The target is the N-terminal Ras-GEF domain-containing protein from the Terrabacteria group.

Target sequence: MNAITLYTRKQGEATSFEFNVFDNQFATENLAVRKVLMAMLESVRHTLTVLEIEYNDSMLVEKVGAKKAGELLRFLGATKENSQEHRSNDIVVSRSFRTALTDERYDYFYNLTDIAQLSHYRLKAGDEDRIVFYFTRYLQLIAPDQQSHDTFLNKLESFSLPYKLVPIK

Starting minibinder sequence: MSKKEKLRKEARKIIKKHNGKYKKEIKKLLKKSKLKKVLEGKLSEVANDVMARLHKKGFRDYTTPEDKADVVDVIQDLFLN

Structure prediction before any mutation:
């Protein structure tokens, strides 16, 4: 198995790890990709309090069907009061909402079979990003300290996922 | 140049470079545009691809829903006028 490439950037005590699903020649439902997300989640679980979701109605319905799309959004905590539309003129490009990351919502992400079921999400410690999935192909972990950094890499090793670190500026 | 202007300029370059890929799909939906939601989905999907390409080229500071809406503005300007 070829090593996965993790682009790294250091900023003080924090380390950012970025994984491009398609540059590593994986589909978003590949087990290795799911394990990268699982390792990210385990490395920062204790800090996570907030969930931000961005989705497009038609893309989500295409992915999971209309009934399941509604059930998923209700489960994840979308309401009229917490939701925003993002528009280009009369085109609704996406909707976003911010909610609590409950244990049940954490388990949803931990058990995803396709990490791109939602096109964008941020799992946060208050207002600070910890895990970001964006543009349906980039996973990013912001490890705030050495313990989270080491936990992430140790978890990848426990999953037998060989990796190489490529520093970027 | 502002961050917004830079995003729009660079997105325009990418969209023009991949014109055949994006334009064919979007214009096909325009001719059949009884379904606004389907067009919205395709525009969002193309914007995701454009933004991913920007990210790969080193434009990594453009990750917000507002940035995506700006990219959709550029797509509309080029293809949907």
């Amino acid at each position: 198995m070829n090593a996965i490439t993790l682009y790294t950037r250091k900023q003080g005590e924090a380390t950012s790890f970025e994984f491009n699903v398609f540059d590593n020649q994986f589909a978003t439902e590949n087990l290795a990709v799911r394990k990268v997300l699982m390792a990210m989640l385990e490395s920062v679980r204790h800090t996570l309090t907030v969930l931000e979701i961005e989705y497009n109605d038609s893309m989500l319905v295409e992915k999971v069907g209309a009934k399941k799309a509604g059930e998923l959004l209700r489960f994840l905590g979308a309401t009229k009061e917490n939701s925003q539309e993002h528009r280009s003129n009369d085109i609704v490009v996406s909707r976003s909402f911010r909610t609590a990351l409950t244990d049940e919502r954490y388990d949803y992400f931990y058990n995803l079979t396709d990490i791109a079921q939602l096109s964008h999400y941020r799992l946060k410690a208050g207002d600070e990003d910890r895990i970001v999935f964006y543009f349906t192909r980039y996973l990013q972990l912001i490890a705030p300290d050495q313990q989270s950094h080491d936990t992430f890499l140790n978890k990848l090793e426990s999953f037998s996922l060989p990796y190489k670190l490529v520093p970027i500026k | 140049m502002s961050k917004k202007e830079k995003l729009r300029k660079e997105a325009r370059k990418i969209i023009k470079k991949h014109n055949g890929k994006y334009k064919k799909e979007i214009k096909k939906l325009l001719k059949k545009s009884k379904l606004k939601k389907v067009l919205e989905g395709k525009l969002s999907e193309v914007a995701n691809d454009v933004m991913a390409r920007l990210h790969k080229k080193g434009f990594r500071d453009y990750t917000t829903p507002e940035d995506k809406a700006d990219v959709v503005d550029v797509i509309q300007d080029l293809f949907l006028n």

Every structure and binding outcome here is a prediction from a modelled interface, not a measurement.

Q: What does A69V+Q76K do to the starting binder?

A: It gives a predicted gain and becomes the current lead. In the binder's third helix, A69 only grazes the target, whereas V69 rests against target H86, R87, S88 and V93. K76 keeps the glutamine's hydrogen bonds to target S88 and adds contact with I91. Fuller packing probably helps, though neither mutation can be credited alone.

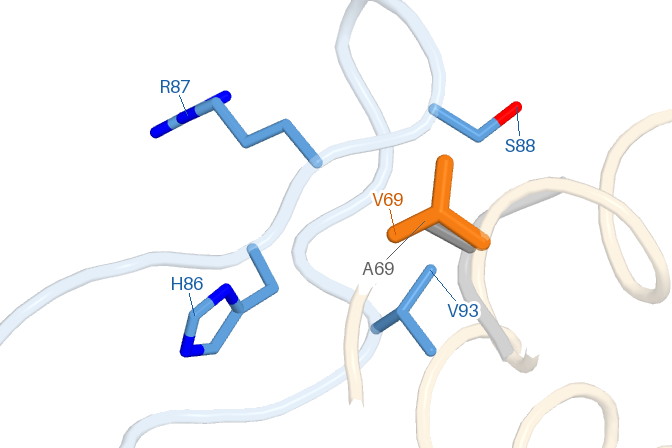
A69V beside target H86, R87, S88 and V93, with the old side chain gray, the new one orange and target residues blue. Each close-up shows one of several predicted models, with close polar atoms joined by dashes; a bond that most other predictions lack is treated as absent in the text.

Q: How does L30A+K36H fare on the current lead?

A: The modelled interface improves, and both mutations are carried forward. Binder position 30 has no stable target contact before or after. H36 keeps the hydrogen bond to the backbone of target D90 without placing a lysine's positive charge near target R87. It gives up contact with target I91, which binder L39 now meets. Less repulsion is a plausible reason, but L30A may also contribute.

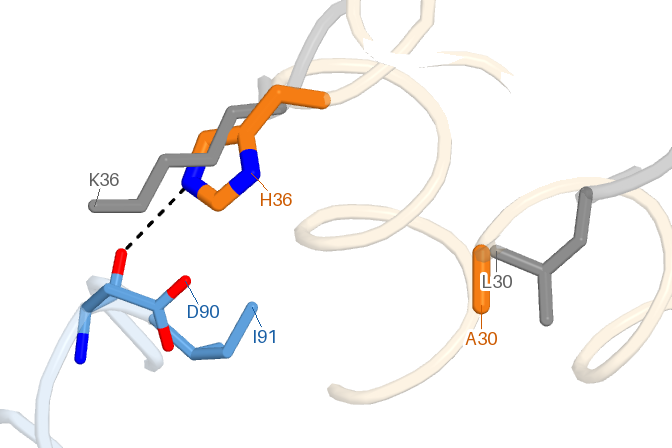
K36H and L30A, shown with target D90 and I91.

Q: What happens with E40L+D73R?

A: Predicted binding is greatly reduced, so the current lead stays. Binder E40 hydrogen-bonds to target N56 and the backbone of V92, while leucine retains only the contact with I91. R73 loses the hydrogen bond to target S88. Nearby, binder H36 parts from target D90, and binder K37 loses its salt bridge to target D57, suggesting that a wider polar network is disturbed.

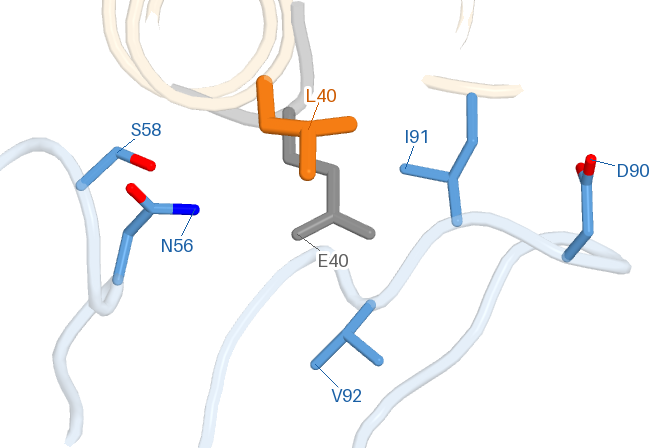
E40L among target N56, S58, D90, I91 and V92.

Q: How does H55N compare with the current lead?

A: Predicted binding is essentially unchanged, and H55 stays. The histidine hydrogen-bonds to target E18 and Y134. Asparagine bonds to E18 and Y138 instead and packs less extensively, while binder R60 gains a salt bridge to target E18. These exchanges appear to balance.

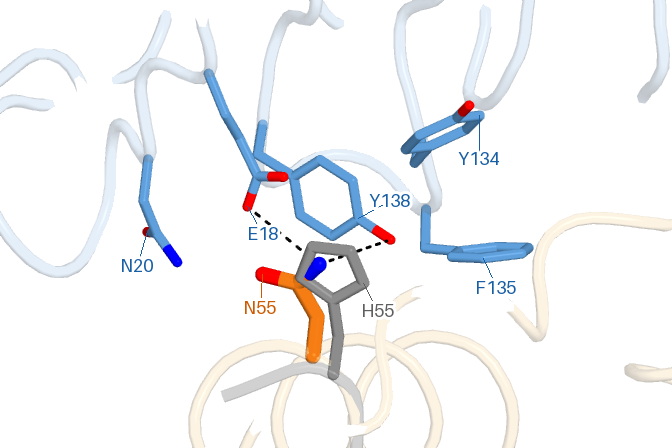
H55N with target E18, Y134, F135 and Y138.

Q: What is the effect of V38K?

A: This design is predicted to bind more tightly and becomes the current lead. At this position in the binder's second helix, valine and lysine alike only brush target S58, so the contacts do not explain the gain.

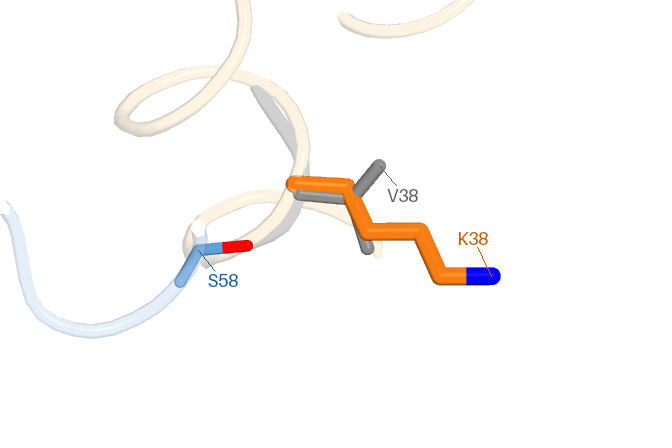
V38K next to target S58.

Q: Where does E40D+H55Y take the design?

A: It is disfavored by the calculation and set aside. Binder D40 still bonds to the backbone of target V92 but loses its packing there and its bond to N56. The links from binder H36 and K37 to target D90 and D57 also go. Y55 adds contact with target F135 but drops the hydrogen bond to Y134. Aspartate may be too short despite having the same charge, although the tyrosine could share the blame.

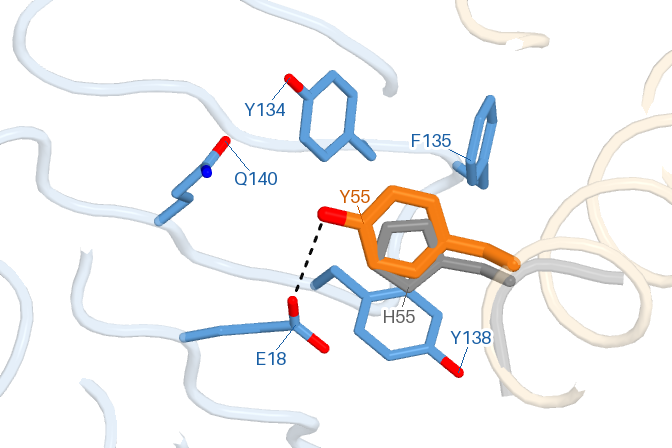
H55Y with target E18, Y134, F135 and Y138.

Q: What comes of S44A+D73S?

A: The modelled interface is about as good as before, and neither mutation is kept. Binder A44 stays against target N56 but lacks the hydroxyl that bonds to the backbone of V93. S73 preserves the hydrogen bond to target S88, and binder K76 gains a salt bridge to target D90. The S44 bond seems either dispensable or compensated.

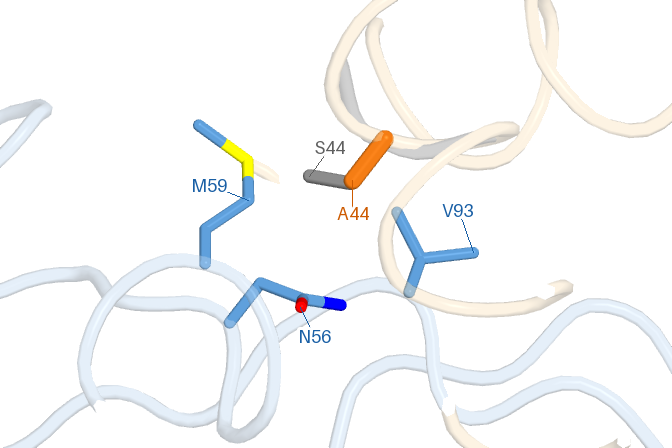
S44A near target N56, M59 and V93.

Q: How does the calculation treat H36W+E40L?

A: It predicts a loss, and the current lead stands. Binder W36 lies against target I91 and gives up the hydrogen bond to D90. L40 keeps its backbone bond to target N56 but loses V92, and the salt bridge from binder K37 to target D57 breaks. Hydrophobic bulk seems a poor substitute for these polar links.

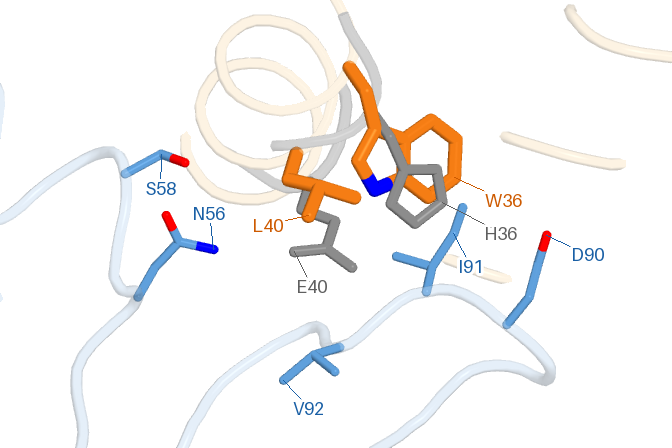
E40L and H36W with target N56, D90, I91 and V92.

Q: What does K68Y do?

A: The design is predicted to bind more weakly, so K68 stays. This third-helix lysine forms a salt bridge with target E54 while lying against V93. Tyrosine keeps the V93 contact and adds target S94, but has no charge. The ion pair is apparently worth more than the added packing.

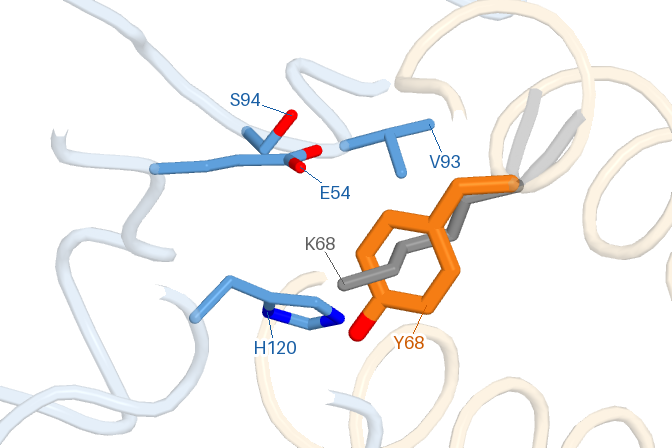
K68Y beside target E54, V93, S94 and H120.

Q: And E40N+V69I?

A: The result is a large predicted loss, and both mutations are dropped. Binder N40 touches target I91 but loses the bonds to N56 and V92, and binder H36 and K37 again lose target D90 and D57. I69 keeps target H86, R87 and S88 but no longer meets V93. Polarity alone probably cannot replace E40, though the isoleucine may also fit less well.

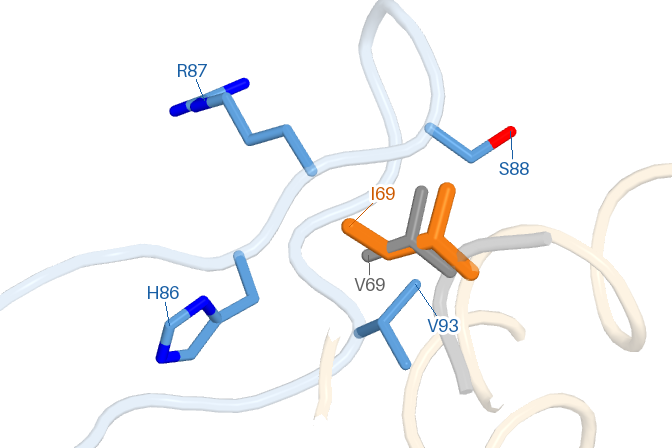
V69I with target H86, R87, S88 and V93.

Q: How does L43P+K68R fare?

A: The modelled interface deteriorates sharply, and the current lead is retained. Binder R68 keeps the salt bridge to target E54 and adds a hydrogen bond to H120, while P43 still touches target I91. However, binder H36 and K37 lose their links to target D90 and D57. Proline lacks the backbone NH that a helix uses, so distortion of the second helix is a likely cause, though arginine is not tested alone.

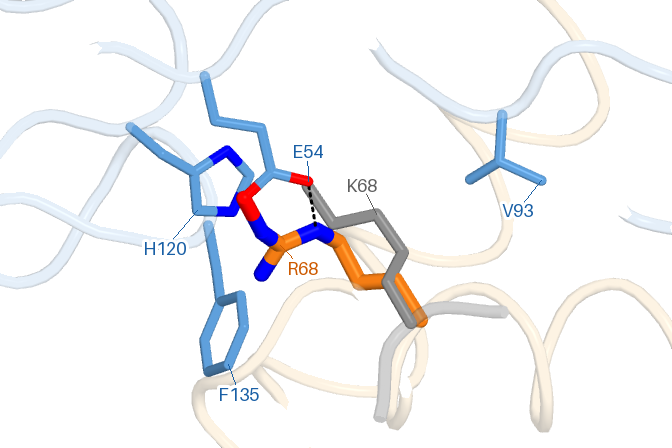
K68R near target E54, V93, H120 and F135.

Q: What follows from M51L+P65Y?

A: Predicted binding stays about level, and the pair is not adopted. Binder L51 meets target F135 as methionine does, and Y65 takes over the proline's contacts with target E54 and H86. Binder T63 loses a hydrogen bond to target R122 and contact with F135. Both mutated sites seem to tolerate these replacements, perhaps because their packing survives.

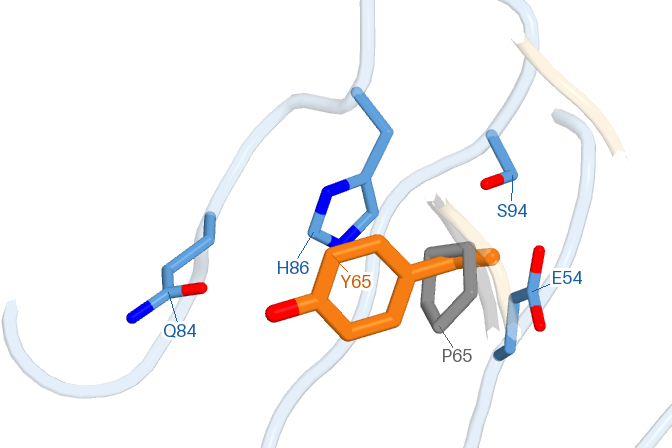
P65Y with target E54, Q84, H86 and S94.

Q: What is the effect of L43F?

A: It is strongly disfavored by the calculation, and L43 stays. Both side chains touch target I91, but with phenylalanine, binder K76 loses I91 and binder A52 loses its packing against target Y138. The larger ring may shift how the helices sit, although these modest changes only partly explain so large a drop.

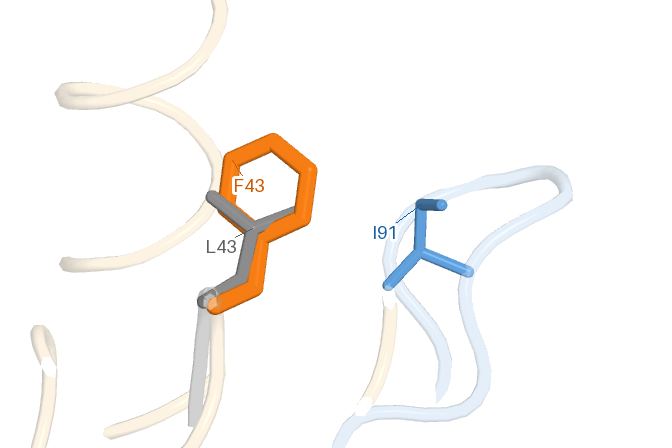
L43F beside target I91.

Q: How does P65K+K76S compare?

A: It is predicted to bind much more weakly and is discarded. Binder K65 keeps target H86 but loses E54, forming no salt bridge despite the opposite charges. S76 gives up the hydrogen bonds to target S88 and scarcely reaches I91. Serine is probably too short here, but either mutation could contribute.

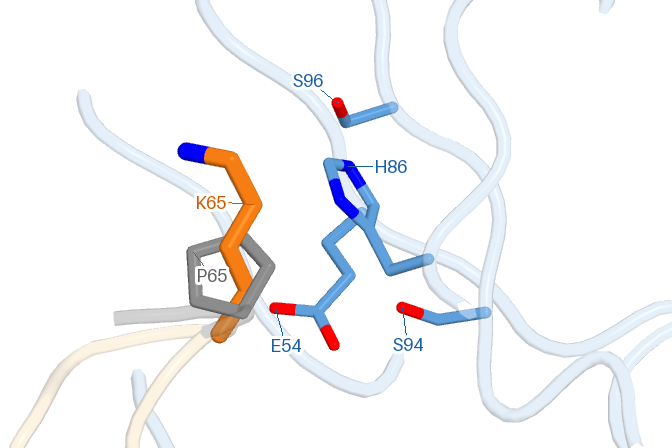
P65K among target E54, H86, S94 and S96.

Q: What happens with V69E+K76Y?

A: Predicted binding is sharply reduced, leaving the current lead in place. Binder E69 contacts target H86 and R87 but loses S88 and V93. Y76 rests against target I91 without bonding to S88. A charged group may suit the space beside target V93 poorly, and the ring seems to replace only the lysine's packing role.

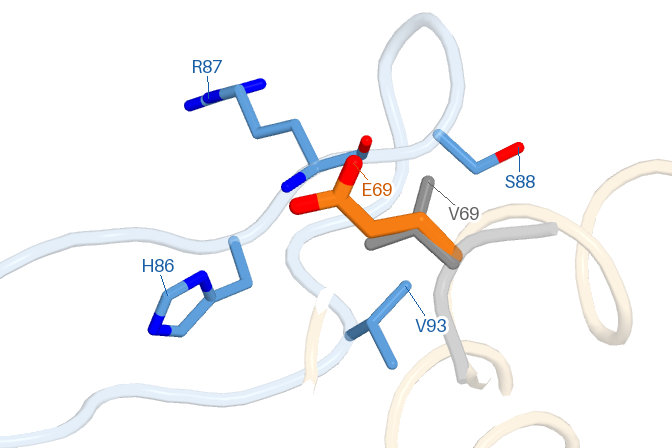
V69E with target H86, R87, S88 and V93.

Q: What does V69A+K76I do?

A: It brings a large predicted loss and is not kept. Binder A69 only skims the target patch that valine covers, and I76 makes glancing contact with target S88 and I91, without hydrogen bonds. Binder H36 and L39 also lose target D90 and I91. This supports the inference that V69 and K76, taken together, help seat the third helix.

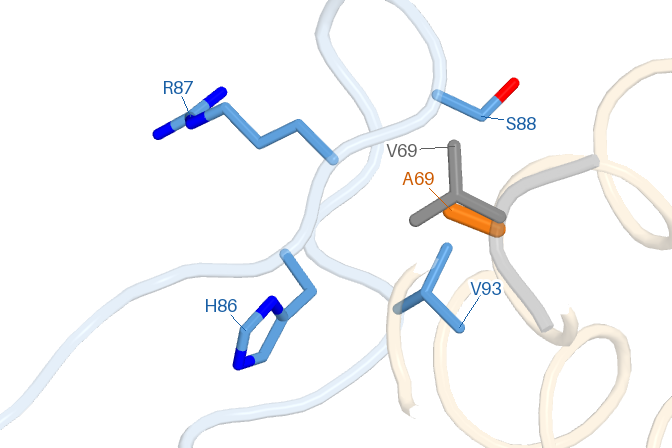
V69A with target H86, R87, S88 and V93.

Q: How does R60E+K68E fare?

A: The modelled interface deteriorates, and neither mutation is carried forward. In the binder's loop, E60 turns repulsion from target R9 into a salt bridge, but sits near the negative target E18. E68 gains a hydrogen bond to target H120 while trading the E54 salt bridge for a like-charge pairing. As with K68Y, losing that bridge is a plausible cause.

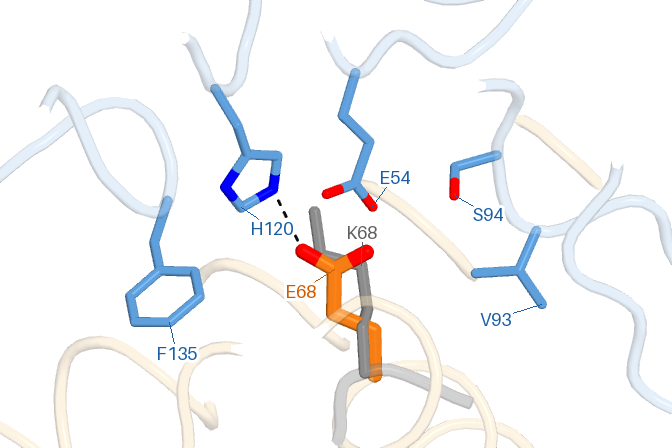
K68E beside target E54, V93, S94 and H120.

The best design in the series carries L30A+K36H+V38K+A69V+Q76K. It is predicted to bind much more tightly than the start, and its interface is modelled with confidence.

Its sequence is: MSKKEKLRKEARKIIKKHNGKYKKEIKKLAKKSKLHKKLEGKLSEVANDVMARLHKKGFRDYTTPEDKVDVVDVIKDLFLN

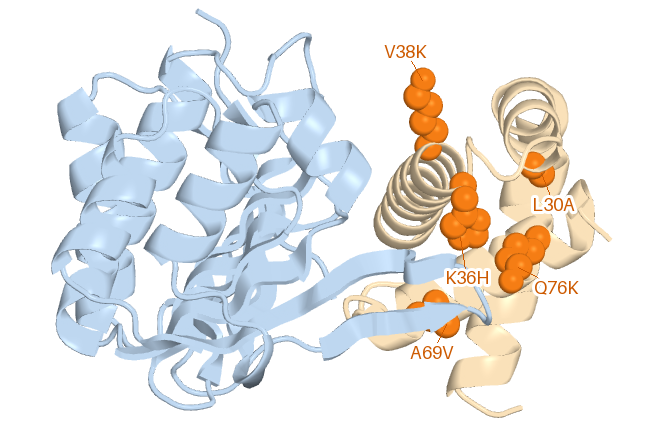
The whole final complex, with the target pale blue, the binder pale orange and side chains that differ from the start as orange spheres.

The predictions favor a binder that covers the target stretch from H86 to V93 with both close packing and hydrogen bonds. In the binder's second helix, that means glutamate at 40 to engage target N56 and V92, leucine at 43 against target I91, and intact links from H36 and K37 to target D90 and D57. Lysine at 38 is also favored, for unclear reasons. In the third helix, they favor a compact hydrophobic valine at 69, a long hydrogen-bonding lysine at 76, and a positive charge at 68 facing target E54. The evidence for positions 36, 40, 69 and 76 comes only from paired mutations.

Binder positions 51 and 55, on the target's aromatic patch of Y134, F135 and Y138, appear to accept some substitution, as do 44, 65 and 73. The calculations disfavor designs that shorten E40 or make it hydrophobic, put proline or phenylalanine at 43, remove the positive charge at 68, or give up the packing at 69 and the hydrogen bonds at 76.